Substitutions in an antibody against Cas2

The starting design is an antibody Fv whose loops sit against a largely helical surface of the CRISPR-associated endoribonuclease Cas2 from Peptostreptococcaceae. All structures and binding effects described here come from computation, not experiment.

Target sequence: MFVWVIYDIKLNKTRNRVIKQCKKYGLYRVQKSVFFGDIDLKALGSLKVLIRYIIDFKEDSVYVFPMTKKHLDEARFIGLSFDKSLVTGQTESIFF

Starting design: VH: EVQLQQSGAELVRPGALVKLSCKASGFTITDDFIHWVKQRPEQGLELIGWIDVGDGYLIYDPKFQDKASITADTSSNTAYLQLSSLTSEDTAVYYCARSINPKSEYWGQGTTLTVSS VL: DIKMTQSPSSMSASLGESVTITCKASRDISDFLSWYQQKPWKSPKTLIYYADELADGVPSRFSGSGSGQDYSLTISSLESDDTATYYCLQSDDVLFTFGSGTKLELK

Modelled complex:
């Protein structure tokens, strides 16, 4: 399944820990505070647990948005962004 | 004040089934996750598994996948560890722990399980 | 499954000395490592998290270091209250794994 992970994390150390986990689970950093990629349901569950373990619930926020292939094909990326042509509707991952 | 009160010591026969409890107070278990840890006499700590009570997400260490069943009852604010087909290898202290993050980790007092013929 | 190799398994030291306990992970765990102290008949207590950050209320004579696969706990100016078993824990994977423990006794 495709997911967006979007965060606002106060402390640099906490943010770097979330970044490390997102990368380990095969998500790509598509903007400064945005990860995107293809992940299976069990791996997403594990990633959510680890993010909850890392962040400060009073100061930090992390949003996890599922996205279908149809919605990804309809999505528009304006300006400097990752290459949408890698997302043909046949790929399970749009990132490198 | 956050507390995890575990059930009392158990003495059981081999082949039996036991259900250990971990009652939370000072927080609602649906807001956190509970993990269970085994410690055999004079030995180290082993993770049994996790429950995220809010999502119903369960993770077991493969060594305990056929031994342990982790559940929770939100109405009583209590997590449970069920152990089946007991052997002497299951004689241990069992801890429950609540963890939001490393700063706010809290451990129950432990439950001693003795499996003897 | 991440294996944590902790050494030594036991040690003796004198009051006021410094000791170092090591943990090696079977793969890079990116500083997701904690150190626990467990006294006899007590639940474990967190000393260090994220390799080198002291938990609240832990004396500064406890320090952690390392990166990648190799981590250390150093206890300086040993006190009699430091008699305990020490465990490392990795939290890089959701299936947390502990080191086998180091039993510290003071002479």
């Amino acid at each position: 399944m495709f997911v967006w992970v979007i965060y606002d994390i106060k402390l640099n150390k906490t943010r770097n820990r979330v970044i490390k986990q997102c990368k380990k689970y095969g998500l790509y950093r598509v903007q400064k505070s945005v990860f995107f990629g293809d992940i299976d349901l069990k791996a997403l569950g594990s990633l959510k647990v680890l993010i909850r373990y890392i962040i400060d619930f009073k100061e930090d926020s992390v949003y996890v948005f599922p996205m279908t292939k149809k919605h990804l094909d309809e999505a528009r990326f304006i300006g400097l962004s990752f290459d949408k042509s890698l997302v043909t509707g046949q790929t399970e991952s749009i990132f490198f | 004040e956050v507390q995890l009160q575990q059930s009392g010591a158990e003495l059981v026969r081999p082949g039996a089934l036991v259900k250990l409890s971990c009652k939370a107070s000072g927080f609602t278990i649906t807001d956190d996750f509970i993990h269970w840890v085994k410690q055999r006499p004079e030995q180290g700590l082993e993770l049994i598994g996790w429950i995220d009570v809010g999502d119903g997400y369960l993770i077991y260490d493969p060594k305990f996948q056929d031994k342990a069943s982790i559940t929770a009852d939100t109405s009583s604010n209590t997590a449970y560890l069920q152990l089946s087909s007991l052997t002497s290898e299951d004689t241990a202290v069992y801890y429950c722990a609540r963890s939001i993050n490393p700063k706010s980790e809290y451990w129950g007092q432990g439950t001693t399980l003795t499996v003897s013929s | 499954d991440i294996k944590m190799t902790q050494s030594p398994s036991s040690m003796s030291a004198s009051l006021g000395e410094s000791v170092t306990i090591t943990c090696k992970a079977s793969r890079d765990i990116s500083d997701f490592l904690s150190w626990y102290q467990q006294k006899p008949w007590k639940s474990p207590k967190t000393l260090i998290y994220y390799a080198d950050e002291l938990a609240d209320g832990v004396p500064s004579r406890f320090s952690g270091s390392g990166s990648g696969q190799d981590y250390s706990l150093t206890i300086s100016s040993l006190e009699s209250d430091d008699t305990a078993t020490y465990y490392c824990l990795q939290s890089d994977d959701v299936l947390f794994t502990f080191g086998s423990g180091t039993k510290l006794e003071l002479k």

Antibody residues carry HC or LC for the heavy or light chain and are numbered sequentially along each; residues without a prefix belong to Cas2. At the centre, HC Asn101, HC Pro102, LC Ser91 and LC Phe96 gather around Tyr53, while HC Phe33 lies against Val49 and Arg52. LC Glu53 and LC Asp92 form salt bridges with Arg17 and Lys24, respectively. Each variant is compared with its parent, the best design so far.

What does glutamate in place of LC Ser30 do? Computed binding stays about level, and the parent is kept. Serine rests against Lys20, whereas glutamate only grazes it and forms no salt bridge despite the opposite charge.

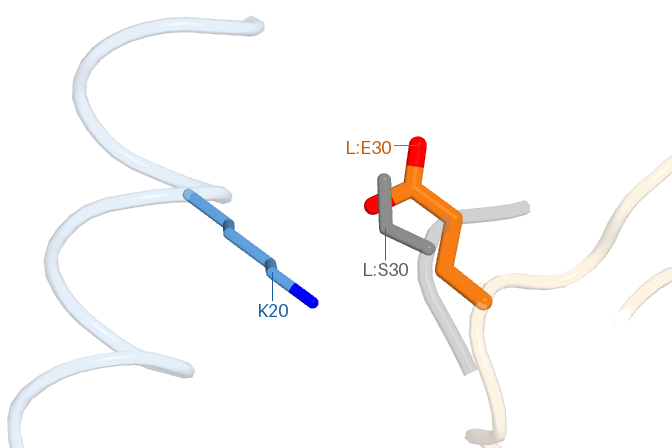
Glutamate (orange) in place of LC Ser30 (gray), with the target's Lys20 in blue. In every panel, a dashed line is a polar contact in that particular model; the text follows the consensus of the predictions, so the two can differ.

How does serine in place of HC Asp32 fare? It comes out far ahead in the prediction and becomes the parent. Both residues, in the first HC loop, merely brush Arg52, and some LC contacts are lost, so the contacts do not explain the gain. Removing the charge may favor the loop's bound shape.

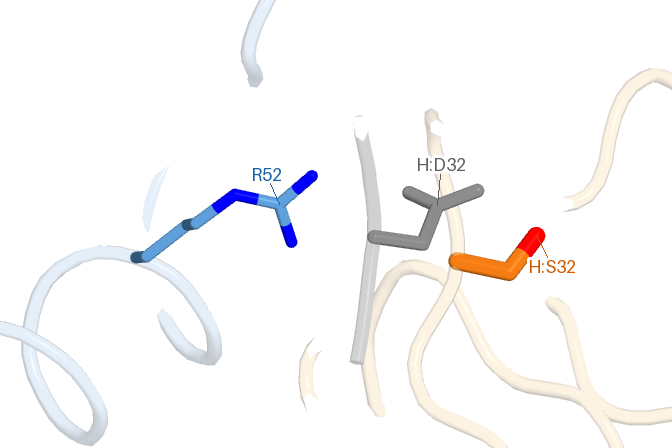
Serine in place of HC Asp32, beside Arg52.

What about leucine in place of LC Val94? It is predicted to destabilize the complex greatly and is dropped. Leucine keeps valine's contacts with Ser46 and Leu50 and adds Val49. The extra contact does not account for the loss, though the longer side chain may fit awkwardly against the helix.

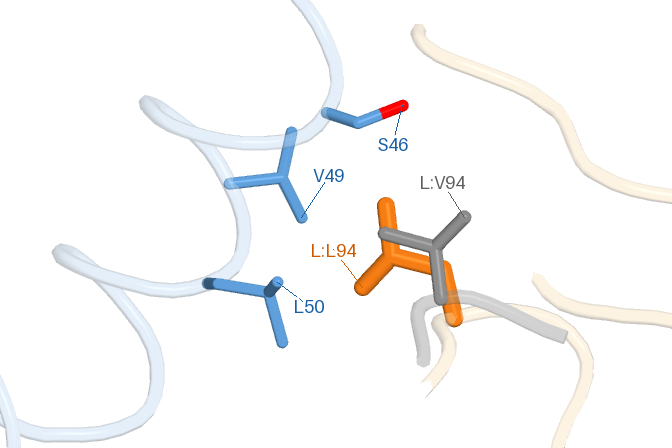
Leucine in place of LC Val94, with Ser46, Val49 and Leu50.

What follows from proline in place of HC Ile100 together with aspartate in place of LC Tyr50? Computed binding goes down sharply, and neither is kept. Proline meets Tyr53 more closely than isoleucine does, and aspartate adds a salt bridge to Arg17. But the antibody shifts: HC Phe33 leaves Tyr53, and HC Asp52 trades Arg52 for Lys48. New salt bridges apparently cannot repay the disturbance, which either substitution might cause.

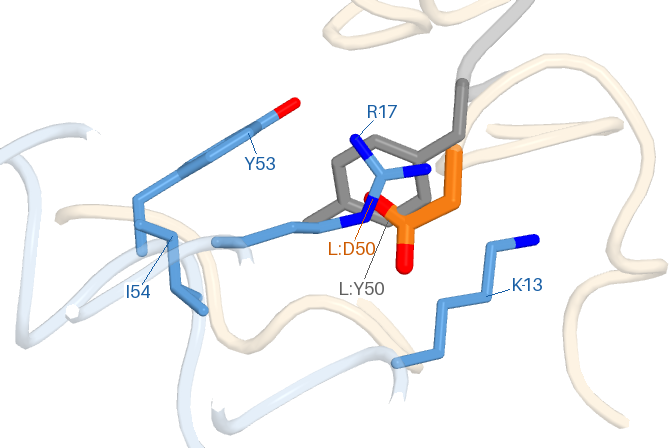
Aspartate in place of LC Tyr50, with Lys13, Arg17, Tyr53 and Ile54.

And tyrosine in place of HC Phe33? This variant is inferior by the score, so phenylalanine stays. The ring still lies on Arg52 and Tyr53, but a hydrogen bond to the backbone of Val49 replaces packing against that residue. Burying a hydroxyl here may cost more than the bond returns.

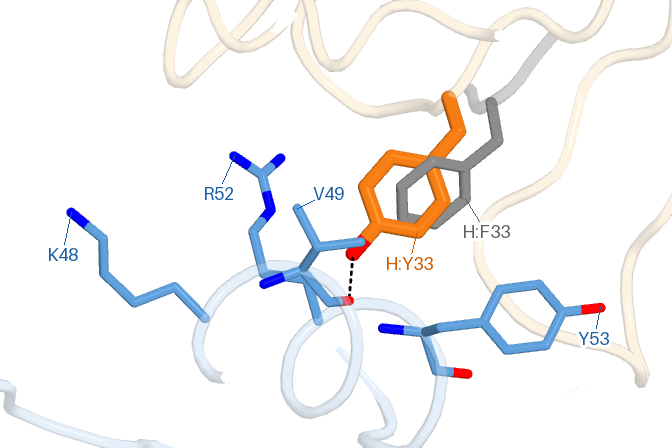
Tyrosine in place of HC Phe33, with Val49, Arg52 and Tyr53.

Does asparagine in place of HC Asp31 matter? The prediction is essentially a tie, and the parent stands. A backbone hydrogen bond to Arg52 fades to a light touch, suggesting that neither this bond nor the charge is crucial.

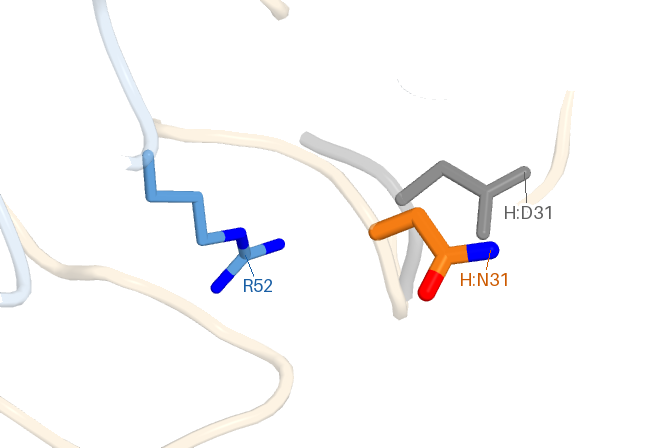
Asparagine in place of HC Asp31, beside Arg52.

What if asparagine in place of HC Asp31 comes with threonine in place of LC Ser91? The pair is predicted to stabilize the complex, and both are carried forward. In the parent, serine only skims Leu50 and Tyr53; threonine, with its extra methyl group, settles against Tyr53. Asparagine grazes Phe57, and HC Tyr57 gains a hydrogen bond to the Ser46 backbone. Since asparagine alone is neutral, threonine probably supplies the benefit, although the two may cooperate.

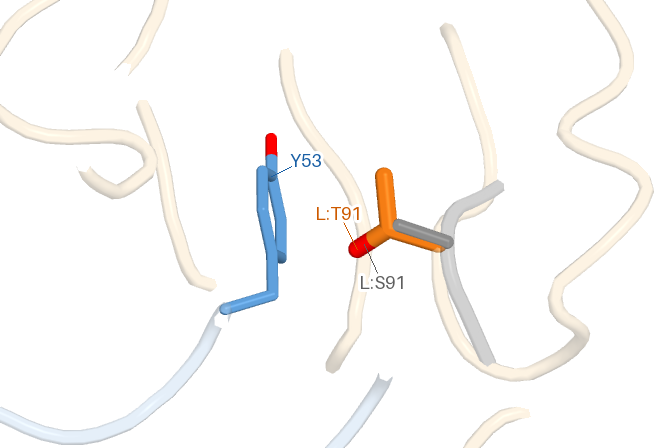
Threonine in place of LC Ser91, beside Tyr53.

How does leucine in place of HC Phe33 compare? It roughly matches the new parent by the score and is not adopted. Leucine keeps Arg52 and exchanges Tyr53 for Val49, while HC Ser99 takes up contact with Tyr53. Taken with the tyrosine variant, this suggests that being nonpolar matters more here than being aromatic.

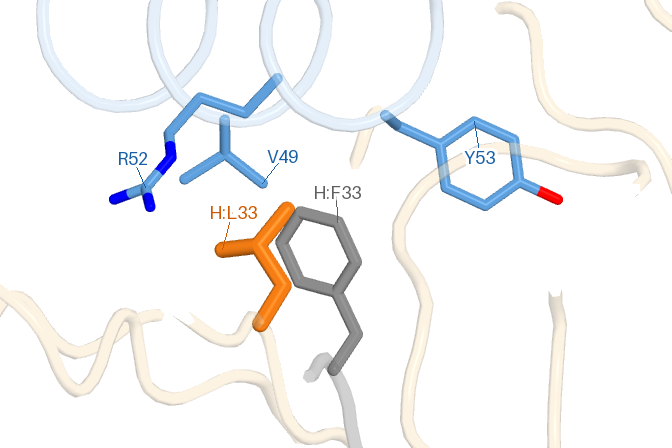
Leucine in place of HC Phe33, with Val49, Arg52 and Tyr53.

What happens with tyrosine in place of LC Glu53? The variant comes out far behind in the prediction and is discarded. Tyrosine leans on Lys13, but the second LC loop loses its salt bridge to Arg17, which seems worth much more.

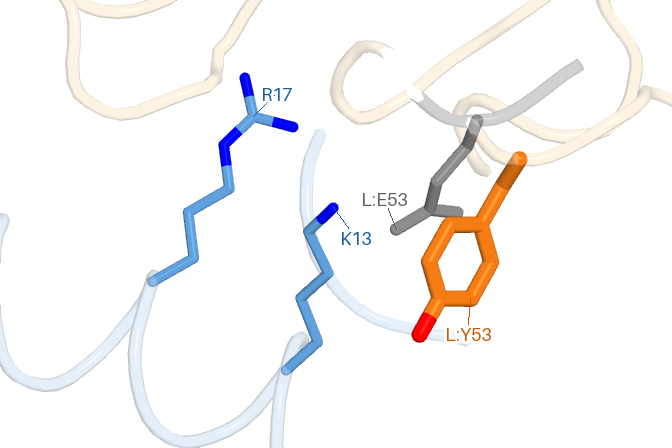
Tyrosine in place of LC Glu53, with Lys13 and Arg17.

What of leucine in place of HC Asn101 plus tyrosine in place of LC Arg27? Computed binding goes down steeply, so the parent remains. Leucine presses on Ile55 and Asp56, which asparagine hardly reaches, but neighbouring HC Pro102 loses Tyr53. Tyrosine removes a positive charge near Lys24 yet finds no lasting partner. Loosening the hold on Tyr53 may be the cost, though neither substitution is tested alone.

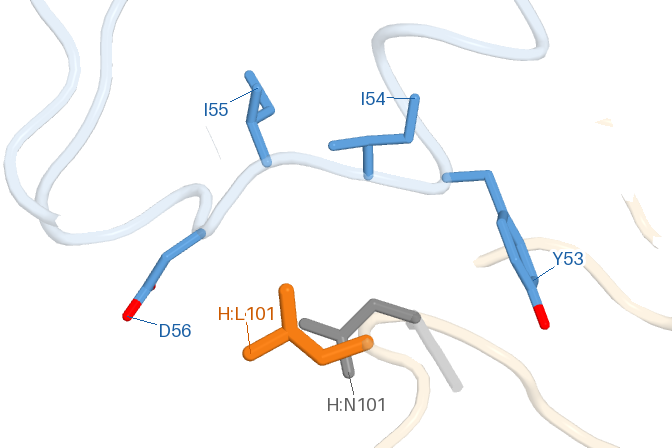
Leucine in place of HC Asn101, with Tyr53, Ile55 and Asp56.

How do asparagine in place of HC Asp52 and aspartate in place of HC Pro102 fare together? They are far inferior by the score and are set aside. The salt bridge from HC Asp52 to Arg52 becomes a hydrogen bond, and proline's packing against Tyr53 gives way to a glancing contact from a charged side chain. Either loss could matter.

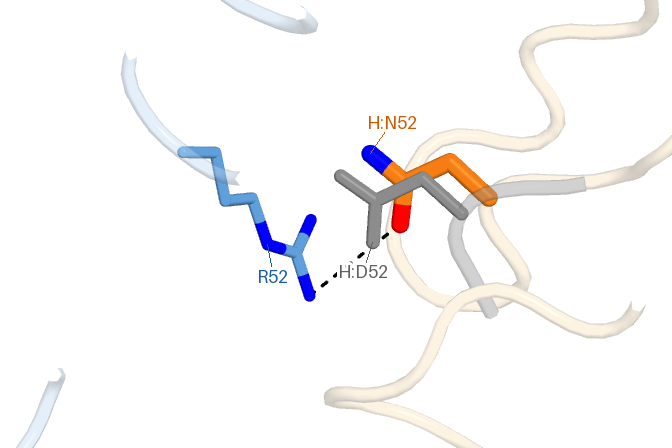
Asparagine in place of HC Asp52, beside Arg52.

What about phenylalanine in place of HC Pro102 with glutamate in place of LC Asp31? This pair comes out behind in the prediction and is not kept. Phenylalanine makes a hydrogen bond to Tyr53, backbone to backbone, but lacks proline's packing. The longer glutamate turns a faint contact with Lys20 into a salt bridge. The lost packing may outweigh these polar gains.

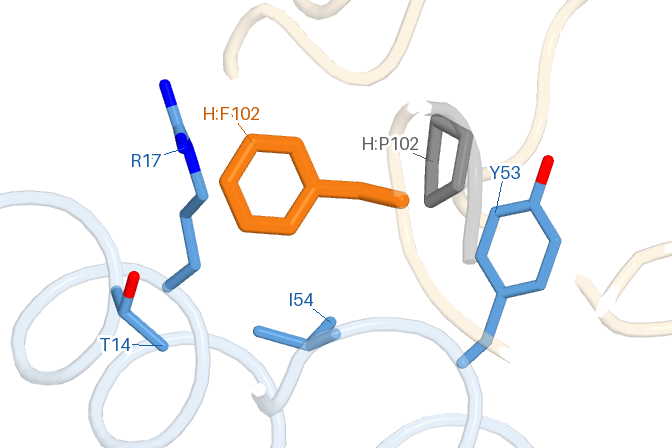
Phenylalanine in place of HC Pro102, with Arg17, Tyr53 and Ile54.

And valine in place of HC Pro102 with glutamine in place of LC Asp92? Computed binding scarcely moves, leaving the parent in place. Valine both lies against Tyr53 and bonds to its backbone. Glutamine gives up the Lys24 salt bridge and a side-chain hydrogen bond to Gln21, but retains the backbone bonds to both. The substitutions may each be tolerated, or may offset one another.

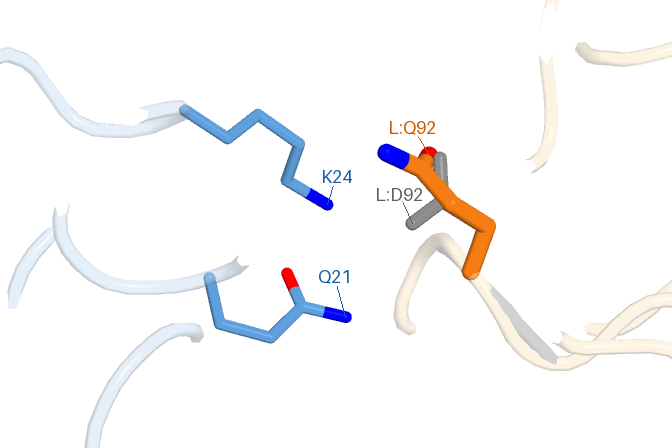
Glutamine in place of LC Asp92, with Gln21 and Lys24.

What comes of tyrosine in place of HC Glu105 alongside phenylalanine in place of LC Tyr50? Together they are predicted to destabilize the complex severely, and both are dropped. The new tyrosine sits closer against Tyr53, and phenylalanine keeps Arg17 while adding Ile54. LC Asp92 loses its backbone bond to Gln21, but the contacts do not clearly explain so large a fall.

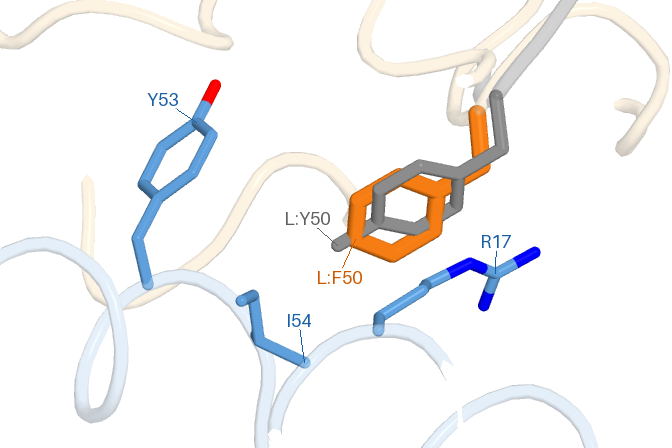
Phenylalanine in place of LC Tyr50, with Arg17, Tyr53 and Ile54.

What does tyrosine in place of LC Asp92 do? Computed binding goes up, and the substitution is kept. Tyrosine preserves the backbone bonds to Gln21 and Lys24 and still rests on Lys24, without the salt bridge. Meanwhile LC Ser30 regains Lys20, and LC Arg27 no longer sits near the like charge of Lys24. Those adjustments, and a ring against lysine's hydrocarbon stem, may explain the gain.

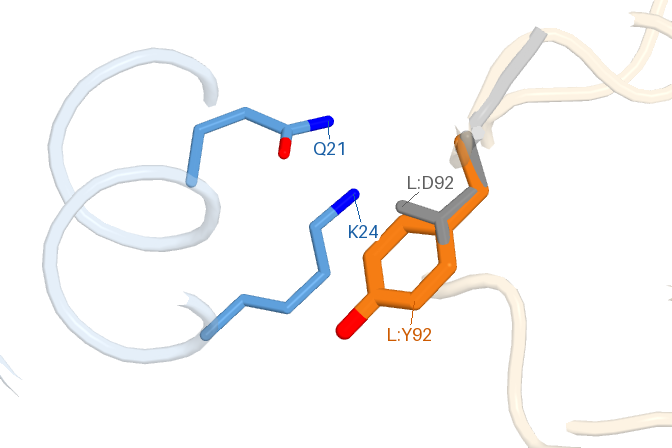
Tyrosine in place of LC Asp92, with Gln21 and Lys24.

This variant is the best overall and comes out far ahead of the start in the prediction, with a confidently modelled interface. It carries HC Asn31, HC Ser32, LC Thr91 and LC Tyr92.

Final design: VH: EVQLQQSGAELVRPGALVKLSCKASGFTITNSFIHWVKQRPEQGLELIGWIDVGDGYLIYDPKFQDKASITADTSSNTAYLQLSSLTSEDTAVYYCARSINPKSEYWGQGTTLTVSS VL: DIKMTQSPSSMSASLGESVTITCKASRDISDFLSWYQQKPWKSPKTLIYYADELADGVPSRFSGSGSGQDYSLTISSLESDDTATYYCLQTYDVLFTFGSGTKLELK

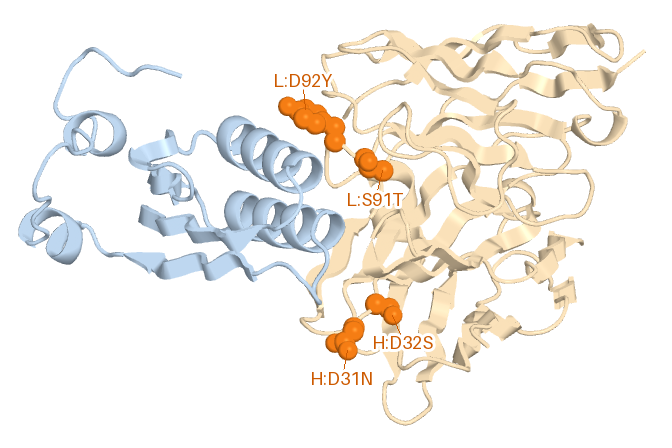
The final complex, with Cas2 pale blue, the antibody pale orange and the substituted side chains as orange spheres.

The predictions favor a binder that encloses Tyr53 with compact side chains at HC 102 and LC 91, backed by LC Phe96. They favor a nonpolar residue at HC 33, valine over leucine at LC 94, and serine over aspartate at HC 32. Arg17 appears best served by LC Glu53 and LC Tyr50, and Arg52 by HC Asp52, although the latter two antibody residues are changed only in paired substitutions. At LC 92, backbone bonds and packing on Lys24 seem to count for more than charge. The predictions discourage giving up the LC Glu53 salt bridge, adding a hydroxyl at HC 33, or gaining outlying contacts at the expense of HC 102's packing on Tyr53.